# Side-chain swaps in a minibinder against a proteasome assembly chaperone 4 family protein

The target was a proteasome assembly chaperone 4 family protein from Phascolarctobacterium.

Target sequence: MKSFVLASGELPYMISAYIILCGDDMIIVISGGEKEHVGAVALGSPRPSLENSKNISSNASLLCLLGHKDDILAREAALRLSRKYNKNVVVTVGIHIDRATGDDLKEVEKNFHVILNMIEDMMVAI

Starting minibinder: MKVDVRIDGEDVTVTITGDLDEGFLEVRMEFNSDDNRKYVALFIDLADAFEEAFGDRFDIQPVLVNR

The two are predicted to dock like this:
Amino acid sequence: MKSFVLASGELPYMISAYIILCGDDMIIVISGGEKEHVGAVALGSPRPSLENSKNISSNASLLCLLGHKDDILAREAALRLSRKYNKNVVVTVGIHIDRATGDDLKEVEKNFHVILNMIEDMMVAI
Amino acid sequence: MKVDVRIDGEDVTVTITGDLDEGFLEVRMEFNSDDNRKYVALFIDLADAFEEAFGDRFDIQPVLVNR
């Protein structure tokens, strides 16, 4: 299985993605902040669009452990990537910053979206 | 062994460190740009070249950082 590590930003706001290509499927661990953990797990499953069966959409199955932000981010990544590539995508997210301010969360979210963009650019290049 | 490629504007620095006997090769590329597509494409080409040349002797971990 091929694997890649992508990272965006600077500590403590750096977001890292550990990506495993598992046949046609993707497994992605997204980590950031001060302590490694898993706050949420999402499975993106592609399906035909309800509006037009020739287009691809996706569903998300979500397991939320801790951290409300982690589940929102895991769902976003899983849906976006599974729909775009018509693949099963498993995403775990664990991001923790002690006593995070609103500005801290904005920086984390920026780096998270850069990571998604980098994953998509990787998929074009492979 | 570690191969570190740092791209800072037009300046490119390549640093190679470590021990040839380790059987592990980190290929790290670092850039600072909003043009992710160009540098991600270069990174994939770099990773593929090292896998072709050294993959039978080393476990290779490609790493890309946008700082």
């Amino acid at each position: 299985m091929k694997s890649f590590v992508l990272a965006s930003g600077e500590l403590p706001y750096m977001i890292s993605a550990y990506i495993i290509l598992c046949g046609d499927d993707m497994i992605i661990v997204i980590s950031g902040g001060e302590k490694e953990h898993v706050g949420a797990v999402a499975l993106g499953s592609p399906r035909p669009s309800l509006e037009n069966s020739k287009n691809i959409s996706s569903n998300a199955s979500l397991l939320c452990l801790l951290g409300h932000k982690d589940d929102i981010l895991a769902r976003e990544a899983a849906l976006r990537l599974s729909r775009k590539y018509n693949k099963n995508v498993v995403v775990t997210v664990g991001i923790h910053i002690d006593r995070a301010t609103g500005d801290d969360l904005k920086e984390v979210e920026k780096n998270f979206h850069v990571i998604l963009n980098m994953i998509e650019d990787m998929m074009v290049a492979i | 062994m570690k191969v570190d490629v740092r791209i800072d504007g037009e300046d490119v620095t390549v640093t190679i460190t470590g021990d040839l006997d380790e059987g592990f090769l980190e290929v790290r590329m670092e850039f600072n740009s909003d043009d992710n597509r160009k540098y991600v494409a270069l990174f994939i080409d770099l990773a593929d070249a090292f896998e072709e040349a050294f993959g039978d002797r080393f476990d290779i971990q490609p790493v890309l950082v946008n700082r």

All structures and effects described here were predicted by computation, and none was measured.

## The paired strands and the binder's scaffold

The first mutant, Q61→R + L64→A + V65→R, altered the binder's fourth strand. Q61 had hydrogen-bonded to target S3 and touched V5, while V65 had rested on target A7. L64 had paired its backbone with target V5 and A7 and set its side chain against L6 and M118. The predicted effect was strongly negative, and no reliable complex emerged. Shrinking leucine to alanine may have left a hydrophobic gap, although either arginine could have contributed.

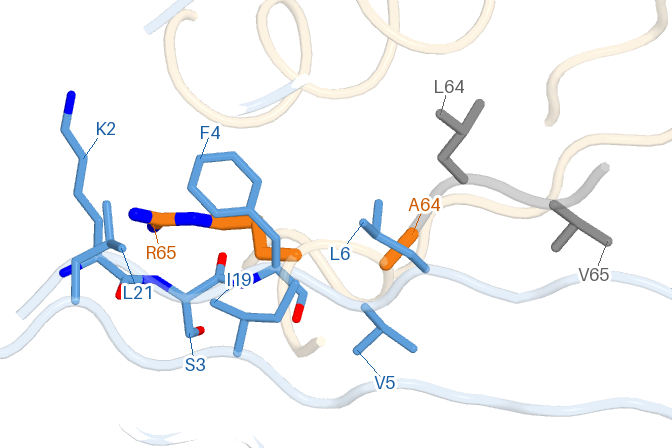
L64→A and V65→R are overlaid on the earlier pose near target F4, V5 and L6, with old side chains gray, new ones orange and target residues blue. Dashes in these pictures mark polar contacts in a single prediction; the text goes by what most predictions agree on, which may be fewer bonds.

Next came V3→I + G23→P + F58→Y, in the binder's first strand and loops, where none of the old residues had steadily touched the target. This had a negative predicted effect. The replacements made no steady contact either, so the interface offered no explanation.

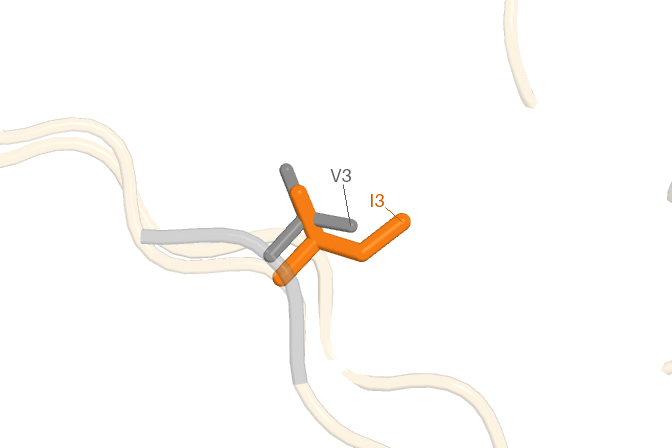
V3→I is shown, with no target residue near enough to draw.

Q61→Y + L64→Y + N66→Q returned to the fourth strand. Besides the contacts of Q61 and L64, it involved N66, which had formed backbone hydrogen bonds with target A7 and G9 and leaned on M118. The predicted effect was sharply negative, with no dependable pose. A bulky, hydroxyl-bearing ring may have fitted poorly where leucine had met target L6 and M118.

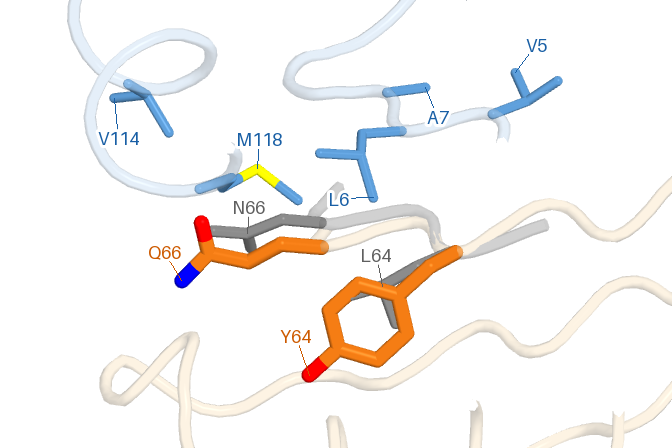
L64→Y and N66→Q appear beside target V5, L6, A7, V114 and M118.

## The binder's helix and the neighboring strand

In R37→E + R57→E + P62→Y, helix residue R37 had held target D121 through a salt bridge, packing and a backbone hydrogen bond. Loop residue R57 had no steady partner, and strand residue P62 had lain against target F4 and paired with V5. The predicted effect was positive, and this mutant became the running best.

E37 kept the packing and backbone bond but gave up the salt bridge, while Y62 retained the proline's partners. Binder D48 gained a salt bridge to target K2, and Q61 lost its bond to S3. Tyrosine plausibly suited the strand better than proline, which lacks a backbone NH, and offered target F4 an aromatic neighbor. Its share of the gain was not isolated.

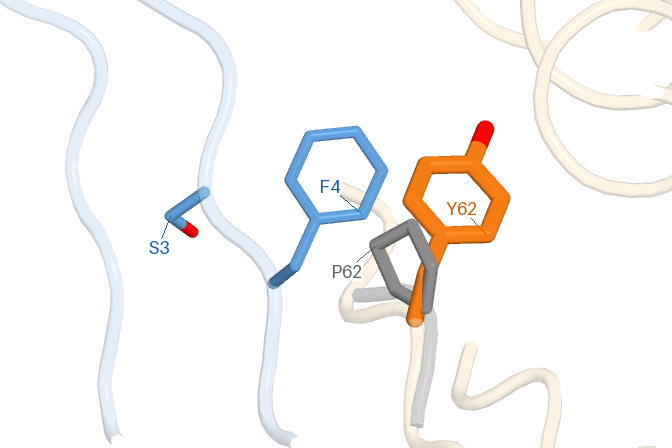
P62→Y is shown with target S3 and F4.

V40→L + F43→R + Y62→R + V65→T followed. On the binder's helix, V40 had nestled against target M118, D121 and M122. F43 and Y62 had both contacted target F4, and V65 had covered A7. The predicted effect was heavily negative, and the model found no convincing arrangement. Replacing two aromatic rings with charged arginines probably made a poor match for the nonpolar F4.

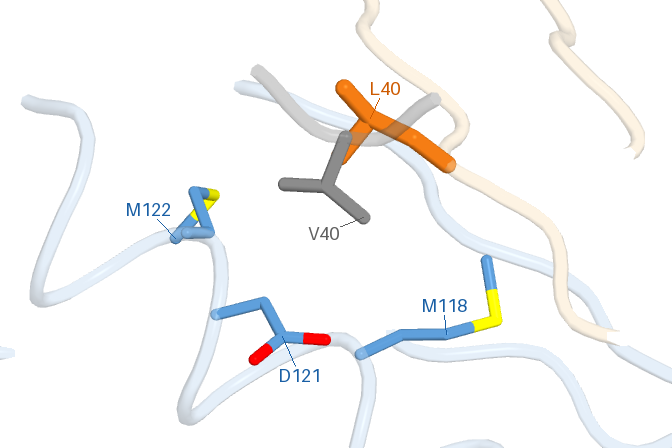
V40→L is placed on the earlier pose among target M118, D121 and M122.

The mutant K2→E + G23→P + I60→K changed the binder's first strand, a loop and the fourth strand, all at residues without steady target contacts. Its predicted effect was very negative. No trustworthy pose remained, a result the old contacts could not account for.

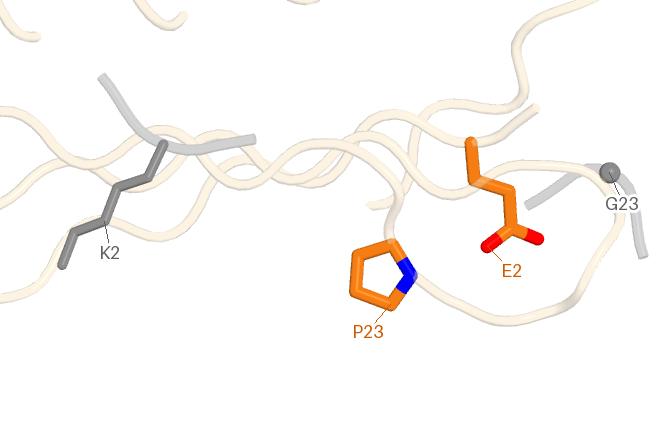
G23→P and K2→E are overlaid on the earlier pose, with no target residue close enough to show.

## Around target M118 and the strand beside it

F31→W + N36→Y + V65→Y introduced large aromatic side chains. F31, on the binder's third strand, and N36, on its helix, had both touched target M118, while V65 had touched A7. The effect was predicted to be negative, and the running best stayed in place.

W31 still met M118, but Y36 shifted to target V114. Y65 reached target A7, S8 and M14 and hydrogen-bonded to the backbone of G9. These extra contacts did not produce a better design, perhaps because the larger rings were hard to accommodate together.

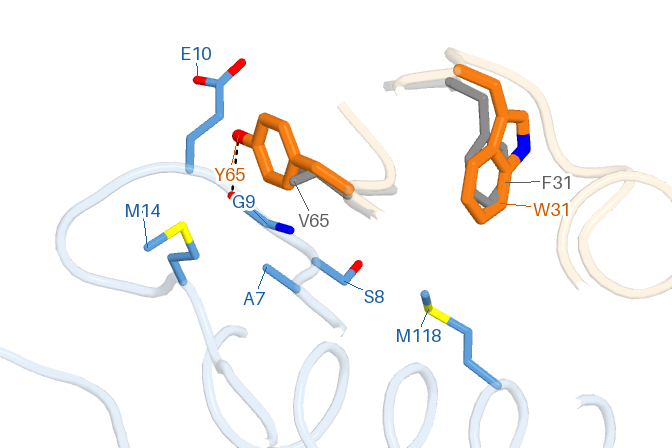
V65→Y and F31→W are shown with target A7, S8, G9, M14 and M118.

A47→K + D48→N + V63→L + L64→F spanned helix and strand. A47 had grazed target F4, D48 had formed the salt bridge with target K2, V63 had rested on V5, and L64 had sat against L6 and M118. A large negative effect was predicted, without a credible complex. Neutral asparagine could not have preserved the salt bridge, and phenylalanine may have crowded the leucine's site.

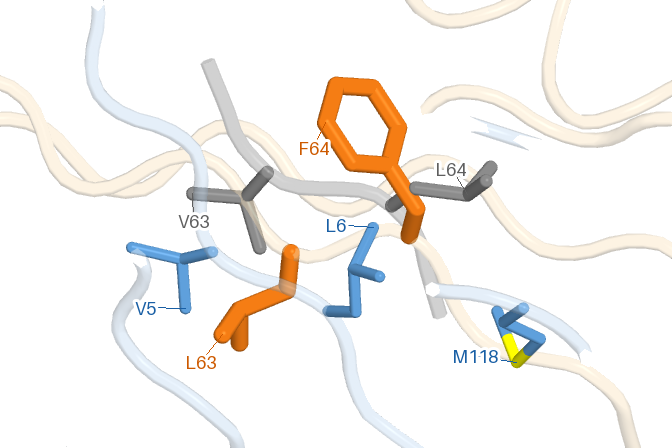
L64→F and V63→L appear with target V5, L6 and M118.

N36→H + E37→D + N66→P replaced two binder residues that had contacted target M118, N36 and N66, along with E37, which had engaged D121. N66 had also paired with the target's strand. The predicted effect was markedly negative.

H36 and D37 only brushed the target's helix. P66 still touched M118 but lost the backbone bonds to A7 and G9, as might be expected of a residue unable to donate a backbone hydrogen bond. Binder E51 reached target K2, but F31 and V40 both slipped off M118.

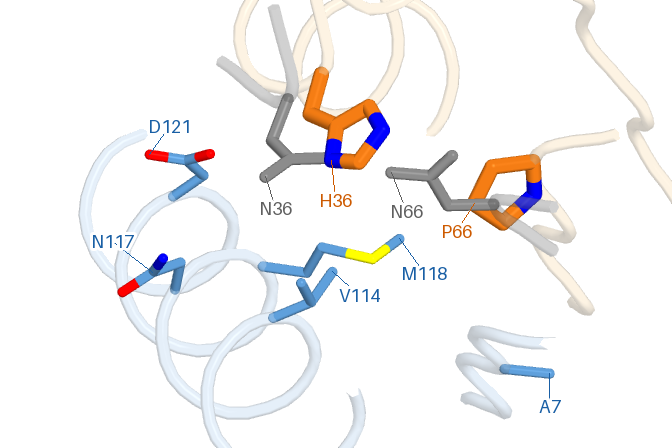
N66→P and N36→H are shown near target A7, V114, M118 and D121.

## The hydrophobic patch between the target's strand and helix

In F31→H + I44→L + Q61→H + V65→I, helix residue I44 had fitted among target F4, M122, A125 and I126. The other three had touched target M118, V5 and A7, respectively. Here the predicted effect was negative.

L44 missed I126, H31 and H61 had no steady partners, and I65 stayed on A7. Binder E37 and V40 also lost packing against D121 and M118, respectively. The pattern suggested a generally looser fit.

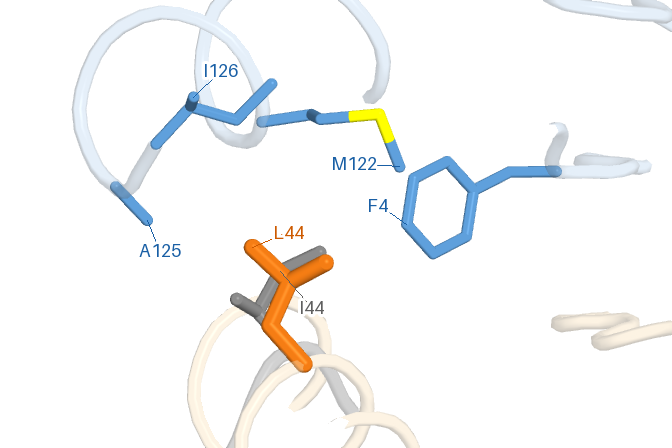
I44→L is shown among target F4, M122, A125 and I126.

F31→A + I44→F + R67→L revisited the binder's contacts with M118 and the patch around I44. It also replaced the terminal R67, which had skimmed target G9 and E10. The prediction was a negative effect.

A31 left M118, and L67 only grazed G9. F44 kept all the isoleucine's partners, but binder F43 lost target F4. The new ring may have displaced its neighbor, illustrating how a swap can preserve its own contacts while disturbing others.

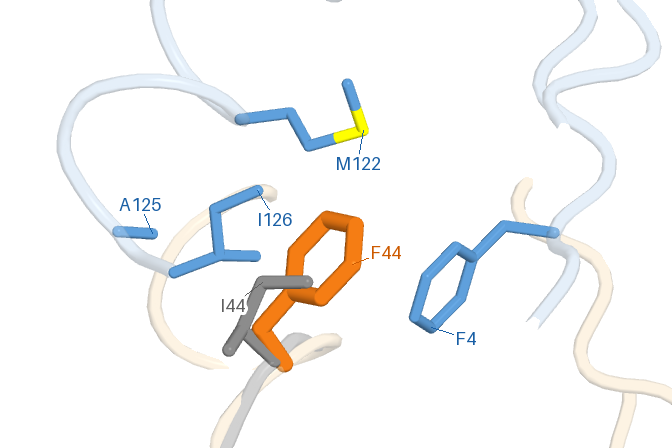
I44→F is shown against target F4, M122, A125 and I126.

With E37→H + Y62→R + L64→K, the affected contacts were those of E37 with target D121, Y62 with F4 and V5, and L64 with V5, L6, A7 and M118. The predicted effect was severely negative, and no reliable pose was found. Burying positive charges against F4, L6 and M118 would probably have been costly, since charged groups prefer to remain in water.

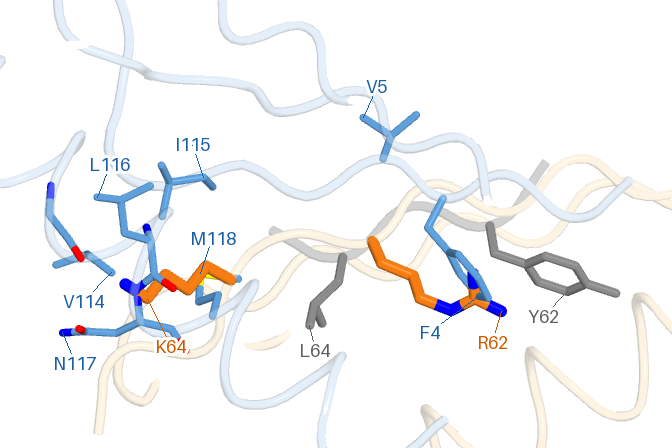
L64→K and Y62→R are superimposed on the earlier pose near target F4, V5, V114 and M118.

V40→F + V65→I + R67→Q enlarged the binder valine that had met target M118, D121 and M122, as well as the one over A7. It also removed the arginine near G9 and E10. The result was a strongly negative predicted effect.

F40 reached target F4, M122, A125 and I126, while binder I44 lost M122 and A125. I65 remained on A7, and Q67 made no steady contact. Binder N36 gained a hydrogen bond to D121, but E37 lost its own. The phenylalanine appeared to have invaded the space of I44 and shifted the helix.

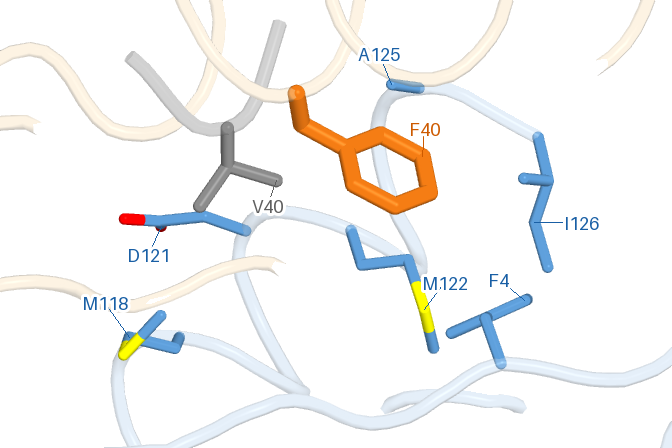
V40→F is shown with target F4, M118, D121, M122, A125 and I126.

## The ends of the paired strands and the outer surface

K2→E + D11→E + F31→K + I60→K altered four binder strand residues, of which only F31 had steadily touched the target, at M118. The predicted effect was positive, making this the new running best.

K31 let go of M118, but K60 formed backbone hydrogen bonds with target M1 and S3. Binder D59 bonded to the backbone of target M1, F43 reached L6, and E51 packed against target K2 as the D48 salt bridge disappeared. The longer strand pairing may have helped. However, K2→E and I60→K had fared badly alongside G23→P, so any benefit seemed to depend on the accompanying swaps.

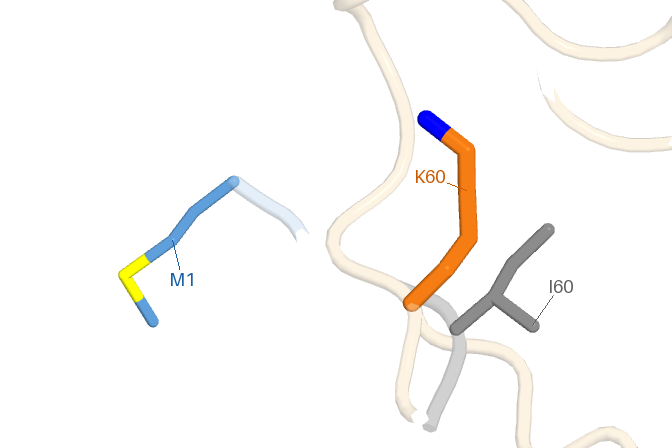
I60→K is shown beside target M1.

M1→R + K60→I + N66→R changed the binder's first residue, which had no steady contact, and both ends of the pairing. K60 had bonded to target M1 and S3. N66 had paired with A7 and G9, touched M118 and, by this stage, hydrogen-bonded to S8. The predicted effect was decidedly negative, and by a wide margin.

I60 lost the pairing and merely brushed S3. R66 kept its backbone bonds and reached target V114, but abandoned S8. Binder R67 gained target E10, while N36 and E37 lost packing on the target's helix. Weakening at both ends of the strand was a plausible cause.

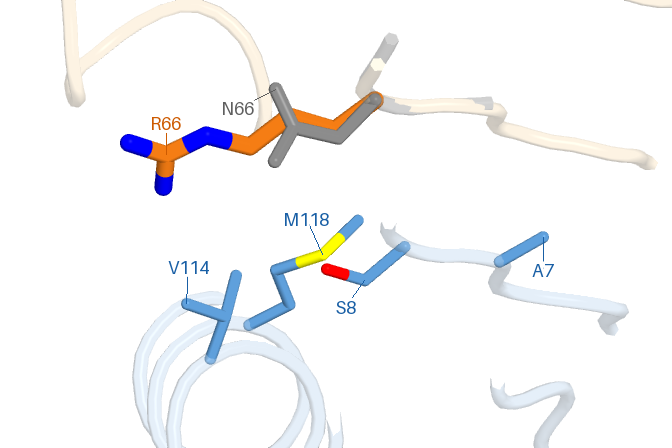
N66→R appears with target A7, S8, V114 and M118.

I44→V + F58→S + N66→R involved the isoleucine in the hydrophobic patch, a loop phenylalanine that had grazed target M1, and the asparagine beside target S8. Its predicted effect was deeply negative, leaving no convincing complex. Valine may have underfilled the patch, and arginine may have been too long for the site of N66.

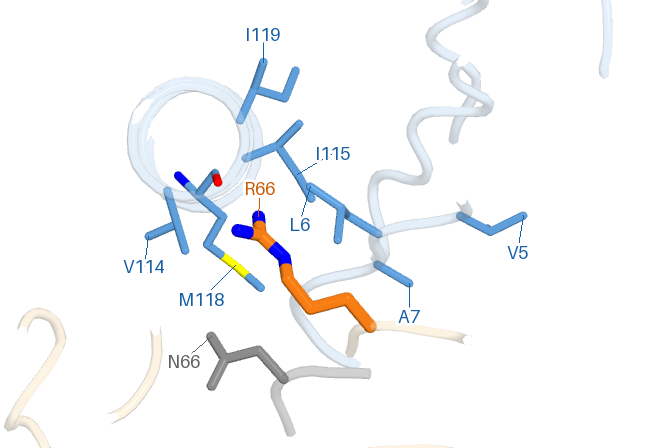
N66→R is overlaid on the earlier pose near target L6, A7, V114 and M118.

D4→R + G23→P + D45→A changed the binder's first strand, a loop and its helix, at positions with no steady target contact. The predicted effect was positive, and the mutant took over as the running best.

The new residues also stayed clear of the target, and binder E37 lost its packing on D121, so contacts did not explain the gain. Alanine may have favored the helix, or the charge changes may have helped. G23→P had appeared in two poorer mutants and could not be credited alone.

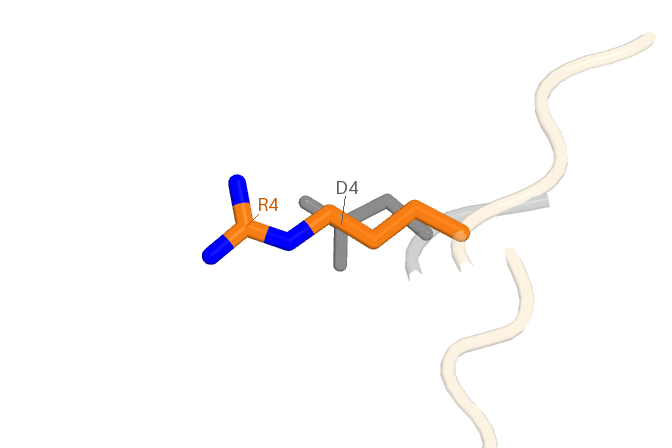
D4→R is shown, with no target residue within drawing distance.

## What the predictions favored at this interface

That last mutant was the best overall, with a confidently modelled interface and a large predicted advantage over the start. It carried K2→E + D4→R + D11→E + G23→P + F31→K + R37→E + D45→A + R57→E + I60→K + P62→Y.

Final minibinder: MEVRVRIDGEEVTVTITGDLDEPFLEVRMEKNSDDNEKYVALFIALADAFEEAFGDEFDKQYVLVNR

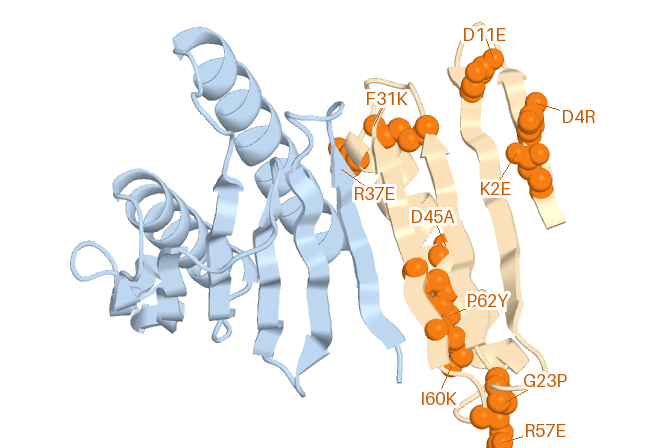
The whole final complex is shown with the target pale blue, the binder pale orange and side chains differing from the start as orange spheres.

The predictions favored a binder strand paired along the target from M1 to G9, through the backbones of K60, Y62, L64 and N66. Along it, they favored an aromatic residue at 62 beside target F4, leucine at 64 against L6 and M118, and a compact polar asparagine at 66 beside S8. Binder Q61 and V63 covered target V5.

On the binder's helix, the preferred set was a small valine at 40 against target M118 and M122, phenylalanine at 43 against F4 and L6, and isoleucine at 44 among F4, M122, A125 and I126. N36 and A47 added packing at the edges. Neither a salt bridge from position 37 nor an aromatic residue at 31 was required.

The changes to avoid, according to these predictions, were positive charge at 43, 62 or 64, extra bulk at 40 or 64, reshaping of I44, and proline or arginine at 66. Because every mutant combined several swaps, these preferences remained inferences about individual positions.